# Editing a minibinder against a DUF488 protein

An arginine in a loop was the most distinctive residue of the site on the target, a DUF488 domain-containing protein from Auritidibacter ignavus. Several residues of the 94-residue starting binder converged on it.

Target sequence: MLHSDHGVVGLGYQGLSLDEYVSRVVDAGADIVVDVRLNAISRKPGFSKTRLSAALGHAGVQYEHFRMLGNPKDNRQGFWNPDSFEGVQSRRHFANLLRQDEPWQAVRLIADLARERKVVLLCFEACEEHCHRSIILKSVQELLEGASVISC

Starting binder: NEAEEGLSPRERENLRSARRILRRNGADGLAGLSRREVRAWLELFAIFDAEFIYVIVRKILRRRRVRSAAELAREVLRIGEQLSDDDYPFFEED

Predicted starting complex, target first:
Amino acid sequence: MLHSDHGVVGLGYQGLSLDEYVSRVVDAGADIVVDVRLNAISRKPGFSKTRLSAALGHAGVQYEHFRMLGNPKDNRQGFWNPDSFEGVQSRRHFANLLRQDEPWQAVRLIADLARERKVVLLCFEACEEHCHRSIILKSVQELLEGASVISC
Amino acid sequence: NEAEEGLSPRERENLRSARRILRRNGADGLAGLSRREVRAWLELFAIFDAEFIYVIVRKILRRRRVRSAAELAREVLRIGEQLSDDDYPFFEED
Repeated sequence: MLHSDHGVVGLGYQGLSLDEYVSRVVDAGADIVVDVRLNAISRKPGFSKTRLSAALGHAGVQYEHFRMLGNPKDNRQGFWNPDSFEGVQSRRHFANLLRQDEPWQAVRLIADLARERKVVLLCFEACEEHCHRSIILKSVQELLEGASVISC
Repeated sequence: NEAEEGLSPRERENLRSARRILRRNGADGLAGLSRREVRAWLELFAIFDAEFIYVIVRKILRRRRVRSAAELAREVLRIGEQLSDDDYPFFEED
């Protein structure tokens, strides 16, 4: 299958240095990294907004922080146990939060970007299923697919 | 000079960041780092992000005085080891 020069994918930075993360973003063909953390600050060197944005910019990749797509702190632990009752509830809760006006406008903006550009969603967890980005990705993909179906 | 002898470009940048963090938080009198203090602060930057360090330093210095840059580095390490990216309310407290 040919590699697309547009769309949306996720990439968490757990286990990666700043240089390794930027290299993977570039190798993915990214035009823009959208940071979906509630806070653009990290204990891990290089992953707070200022240095991360600069490193991506030097590699020709735009950076934006969409705080409205962040997962509340008290809703995160359920994502780490996806098969549990808590995991199901946490996913449902975040999906409901995404349907509020401001988060949903951000989801639509990401979908619009993804029609012509390669978008990478940034959060911490290496495993996508352990991160709220999985639900954002699903929502963006549904908008992209829905646009195709509706165009009849 | 002796304190800066043998530092890599990244380490020199981190040392400049440490001094800037101290000045921005009203602790310019602590910015004359001894050789031991340079090592302590460079170890912090090897462990923690610069913005993470800045927020912790701001919290400490707004609430109390410290006697030295070495004491401050130990407190930053102690607090930083107890925090995660999820401890956002800590950083928003007065």

That arginine, R43, lay in the target loop running from R37 to S48, with K49, T50, R51, K73 and R76 in helices at the same site. Each design was made from, and compared with, the best so far, called the incumbent. All structures and binding effects here were computed, and none has been tested experimentally.

## F48W and F52Y

After F48W and F52Y, the binder likely bound about as before, and the incumbent stayed. Binder loop residue 48 still packed against target R43, and residue 52, in helix 4, against S42 and R43. Both remained aromatic, which may have preserved the fit. Binder D85 lost its hydrogen bond to target Y13.

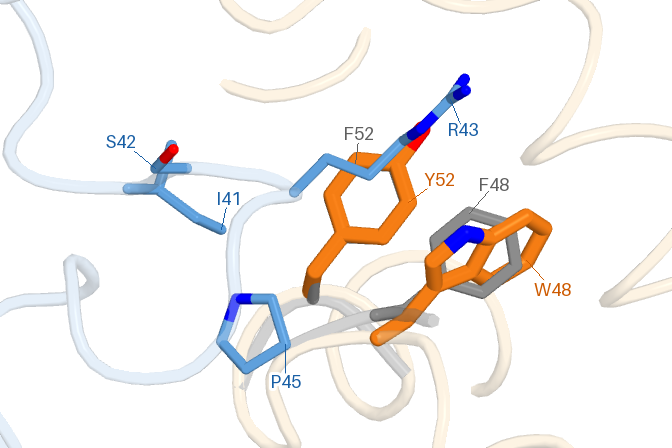
F48W and F52Y near target S42 and R43, with old side chains gray, new ones orange and target residues blue. In every panel, a dashed line is a polar contact in that particular model; only those that persist from model to model count as bonds in the text.

## E51I and E92D

Our model estimated that E51I with E92D greatly diminished binding. No reliable pose emerged. Binder E51, in helix 4, had hydrogen-bonded to target T50 and the backbone of K49 and T50, which an isoleucine side chain cannot do. Loop residue E92 had only grazed target R67, making E51I the likelier cause.

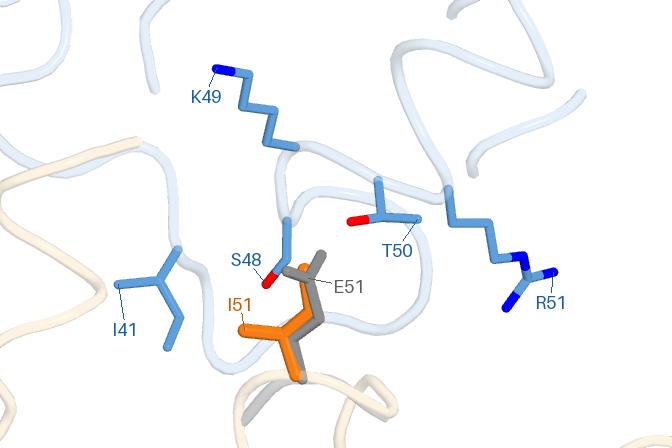
E51I laid onto the earlier pose, near target S48, K49 and T50.

## R10Y, D85G and E92Q

With R10Y, D85G and E92Q in place, the modelled binder plausibly bound worse, and its pose was uncertain. Tyrosine removed a like-charge pairing between binder helix 1 and target R51. Glycine, however, removed a loop carboxylate where D85 had hydrogen-bonded to target Y13, S42 and the R43 backbone. That loss may have outweighed any relief.

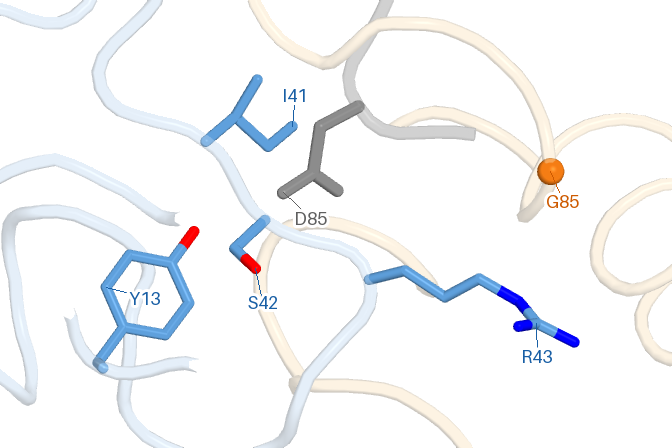
D85G laid onto the earlier pose, near target Y13, S42 and R43.

## F48Y and F52M

Incorporating F48Y and F52M was predicted to reduce affinity. The model could not place the binder confidently. Both phenylalanines had packed against target R43, and flexible methionine perhaps replaced a flat ring poorly, though F48Y was not tested separately.

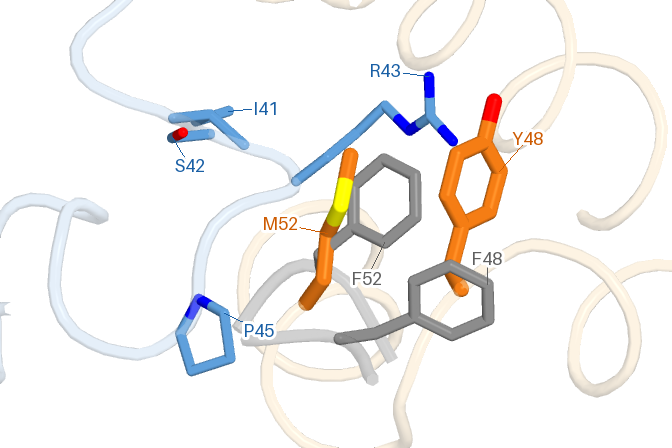
F48Y and F52M near target S42, R43 and P45.

## R10K, E51M and F52L

Due to R10K, E51M and F52L, the predicted interaction was undermined, leaving no dependable pose. Lysine kept the positive charge that had faced target R51. The other edits removed the carboxylate at target T50 and the ring against S42 and R43, and either loss could have mattered.

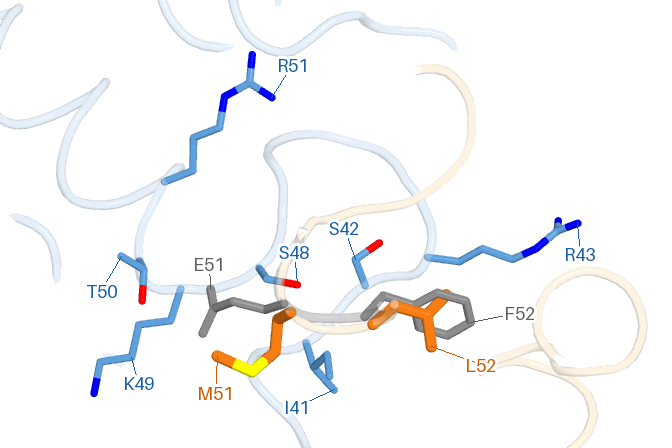
E51M and F52L laid onto the earlier pose, near target S42, R43 and T50.

## D49R and D85L

D49R with D85L was expected to weaken binding severely. The pose was unresolved. Binder loop residue D49 had paired backbones with target R43 and hydrogen-bonded to S48 and the backbone of G46 and F47. A small carboxylate suits such a cluster of donors, whereas arginine is long and positive. Leucine also removed the polar side chain at 85.

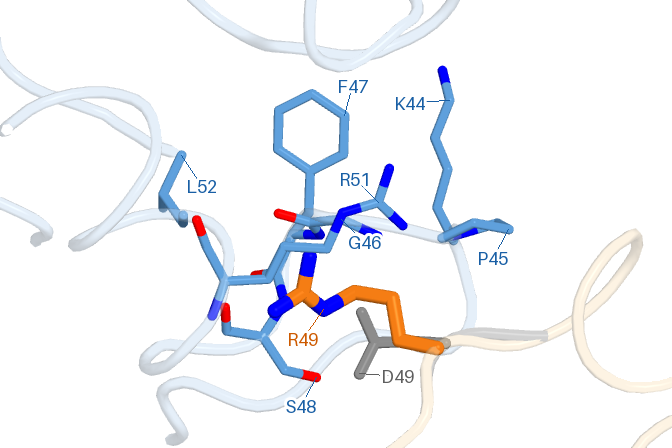
D49R laid onto the earlier pose, near target G46, F47 and S48.

## E51P and Y88R

After E51P and Y88R, the binder likely bound far more loosely, and no convincing pose was found. Proline could not supply the glutamate's hydrogen bonds to target K49 and T50. Binder loop residue Y88 had rested on target N39, and arginine added positive charge to an already basic site.

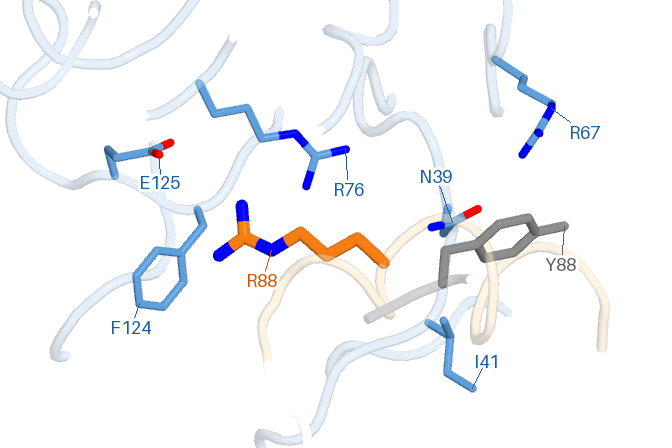
Y88R laid onto the earlier pose, near target N39, I41 and R76.

## S84P, D87E and P89E

Our model estimated that S84P, D87E and P89E boosted binding, and this design became the incumbent. The pose shifted. Binder D87 had formed a salt bridge with target K73. The longer E87 instead bridged to R76, packed against R37 and hydrogen-bonded to the backbone of L38 and N39. E89 took over K73, where proline had made no steady contact, while P84 only brushed R43.

Binder D85 traded its earlier hydrogen bonds for a salt bridge with R43. The acidic loop seemed better matched to the basic surface, though no edit was isolated.

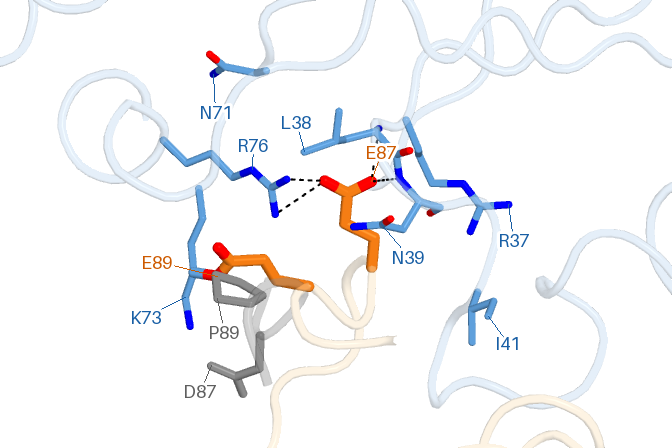
D87E and P89E near target L38, N39, K73 and R76, with the old binder laid onto the new pose.

## F52Q and L83F

With F52Q and L83F in place, the modelled binder plausibly bound much worse and had no trustworthy pose. Glutamine replaced the ring against target S42 and R43 with a polar amide. Binder loop residue 83 had bonded to R43 through its backbone, which phenylalanine could in principle still do, so suspicion fell mainly on F52Q.

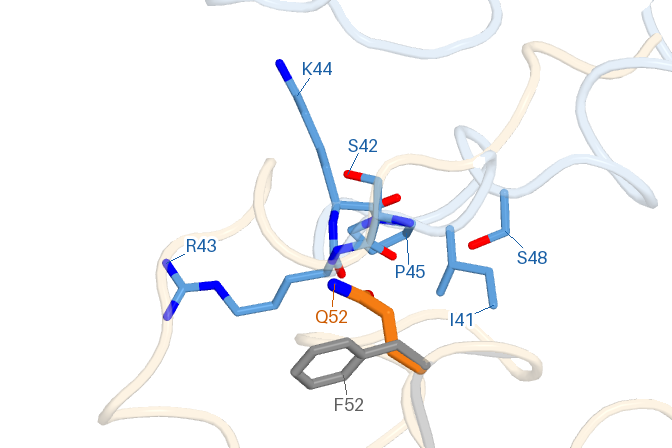
F52Q laid onto the earlier pose, near target I41, S42 and R43.

## A46E and F91Y

Incorporating A46E and F91Y was predicted to boost affinity, and both were carried forward. Binder residue 46, in helix 3, skimmed target P45 before and after, and loop residue 91 had no steady contact either way. Binder D85 gained a backbone hydrogen bond to target Y13, but the edited residues' own contacts did not explain the gain.

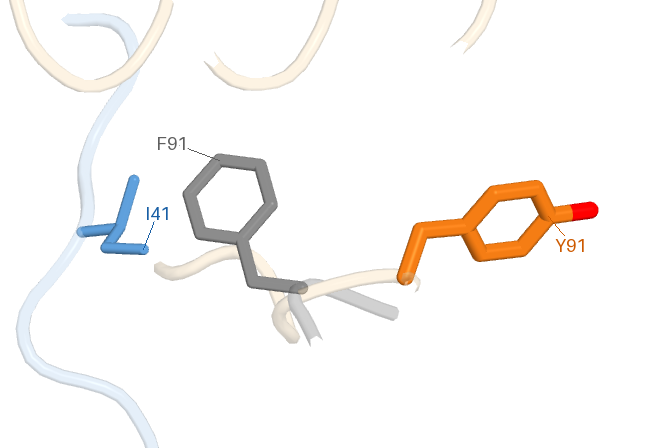
F91Y with target I41.

## F52L and F90Y

Due to F52L and F90Y, the predicted interaction was badly undermined. Binder L52 kept contact with target R43 but lost S42, while the light touch of loop residue 90 moved from I41 to N39. Backbone hydrogen bonds from binder G80 to R43 and from D85 to Y13 and S42 disappeared, although D86 gained bonds to Y13 and R76. The ring at 52 may have helped seat that neighboring stretch.

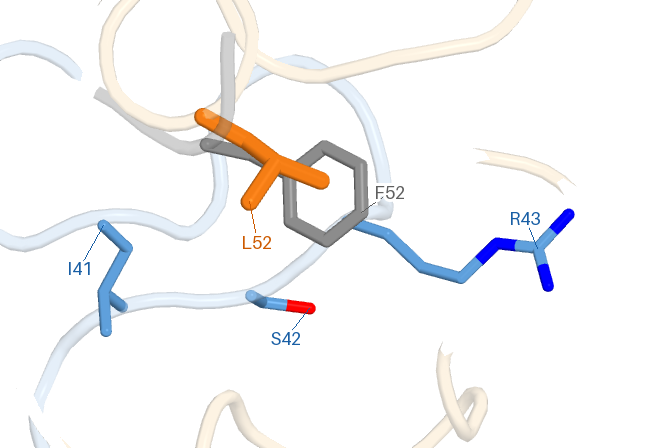
F52L near target I41, S42 and R43.

## D49E, D86E and E87S

D49E, D86E and E87S together were expected to weaken binding sharply. No pose was credible. Glutamate kept the charge at 49 but may have been too long for the target turn around G46. Binder residue 86 stayed acidic where it had neighbored target E125, and serine gave up the reach and charge that E87 had used at R76.

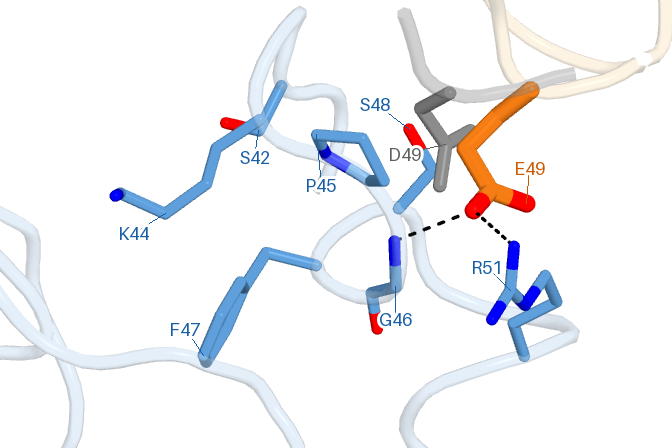
D49E near target G46, F47 and S48.

## E51D and P84T

After E51D and P84T, the binder likely bound much more loosely. The shorter D51 held target T50 but lost the K49 backbone, and T84 lost proline's faint contact with R43. Binder D85 let go of Y13, S42 and R43, although E89 gained a salt bridge with R76. Shorter reach at 51 or a more flexible loop could have been responsible.

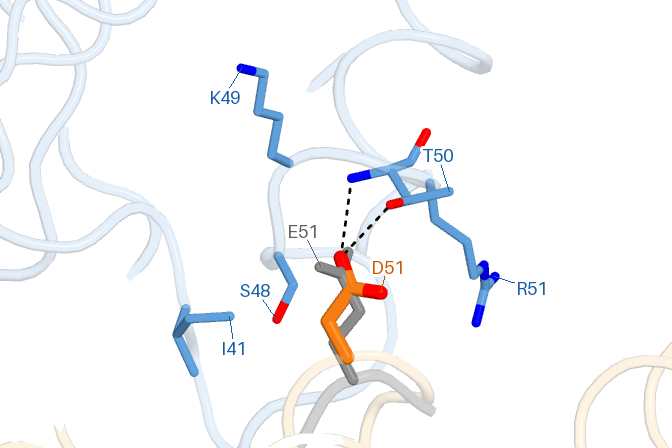
E51D near target S48, K49 and T50.

## L83Y and E87W

Our model estimated that L83Y with E87W diminished binding. Binder Y83 kept the backbone bond to target R43. W87 merely grazed K73, giving up the R76 salt bridge and the bonds to L38 and N39, which suggested that bulk could not replace a carboxylate here. Binder Y88 also lost its backbone pairing with I41, and D85 its bond to Y13.

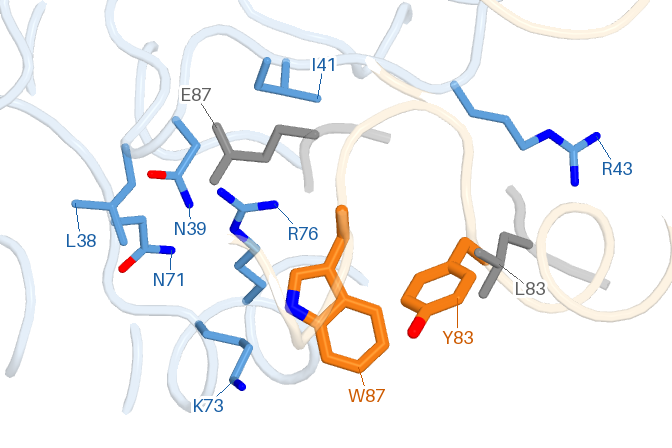
L83Y and E87W near target N39, R43, K73 and R76.

## A18L and L83Q

With A18L and L83Q in place, the modelled binder plausibly bound better and became the incumbent. Binder residue 18, in helix 1, made no steady target contact, and Q83 kept the same backbone bond to R43. Elsewhere, binder E51 and F52 gained packing against target I41, and E89 bridged to R76, so the benefit was probably indirect.

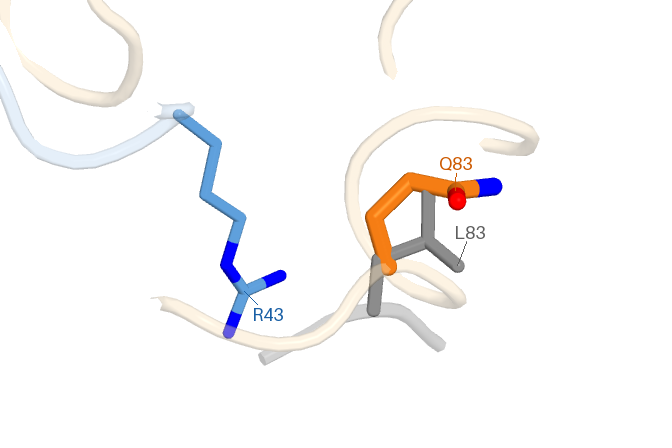
L83Q beside target R43.

## D86A and E87T

Incorporating D86A and E87T was predicted to reduce affinity. Binder A86 still packed against target F124 and no longer set a like charge beside E125. T87, however, made only glancing contact with R76 and F124, losing the salt bridge and the bonds to L38 and N39. That loss probably masked any benefit from alanine.

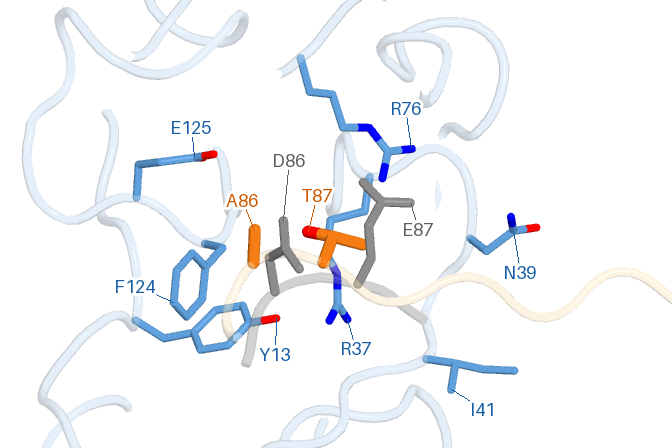
D86A and E87T near target N39, R76, F124 and E125.

## E89D and F90Y

Due to E89D and F90Y, the predicted interaction was reinforced, and both edits were kept. Binder D89 retained the hydrogen bond to target N39, the packing against K73 and the salt bridge with R76. Y90 stayed on I41, while both it and E87 stopped packing against N39. These contacts left the gain unexplained. The result did suggest that F52L had driven the earlier loss with F90Y, though the background differed.

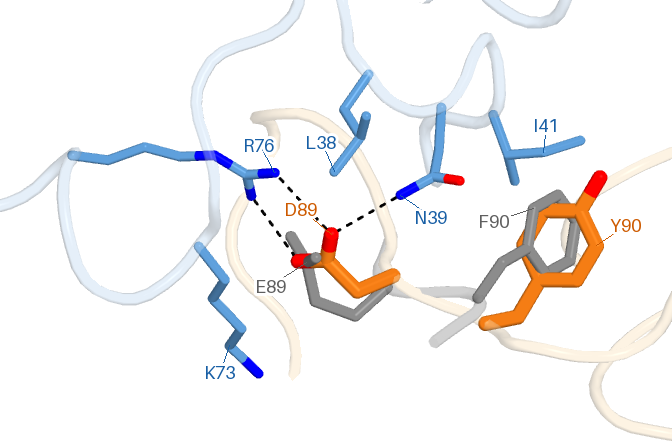
E89D and F90Y near target N39, I41, K73 and R76.

## E87D and Y88E

E87D with Y88E was expected to weaken binding greatly. Binder D87 lost R76 and the backbone bonds to L38 and N39, apparently falling short in this pose. E88 picked up R76 but lost tyrosine's packing and backbone pairing with I41. Binder E51 also lost the K49 backbone. Added negative charge did not appear to compensate for lost geometry.

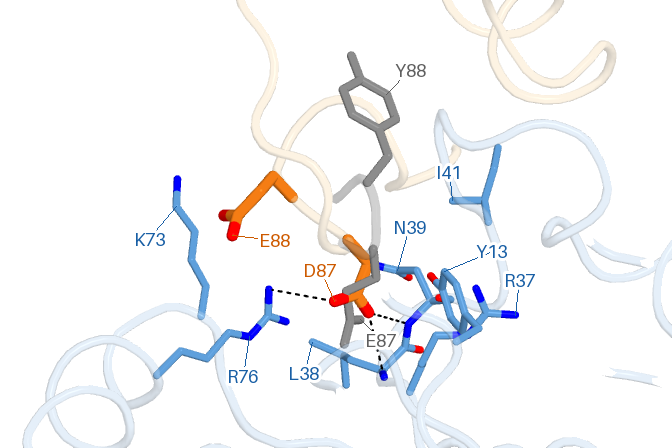
E87D and Y88E near target L38, N39, I41 and R76.

## What the predictions favored

The best design carried A18L, A46E, L83Q, S84P, D87E, P89D, F90Y and F91Y. It was predicted to bind far better than the start, with a confidently modelled interface.

Final binder: NEAEEGLSPRERENLRSLRRILRRNGADGLAGLSRREVRAWLELFEIFDAEFIYVIVRKILRRRRVRSAAELAREVLRIGEQQPDDEYDYYEED

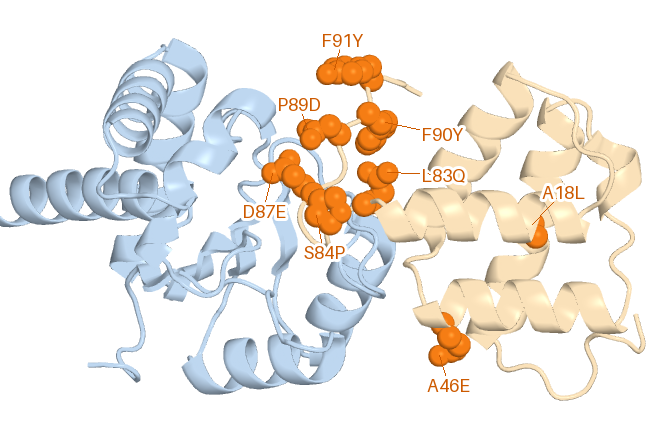
The final complex, with the target pale blue, the binder pale orange and side chains that differ from the start as orange spheres.

The predictions favored well-placed carboxylates on the binder: a short D49 at the target's G46 to S48 turn, a longer E51 at the K49 and T50 backbone, D85 at R43, E87 reaching L38, N39 and R76, and an acid at 89 near K73 and R76. They also favored aromatic rings at 48 and 52 against target R43, and Y88 and Y90 against I41. Binder residues 49, 80 and 83 held R43 through their backbones.

Designs fared worse in the model when they lost the ring at 52, removed the acid at 49, 51, 85 or 87, or departed from those side-chain lengths at 49, 51 or 87. Because edits always came in groups, these preferences remained inferences, but they pointed to placing each charge precisely and keeping the aromatic packing around it.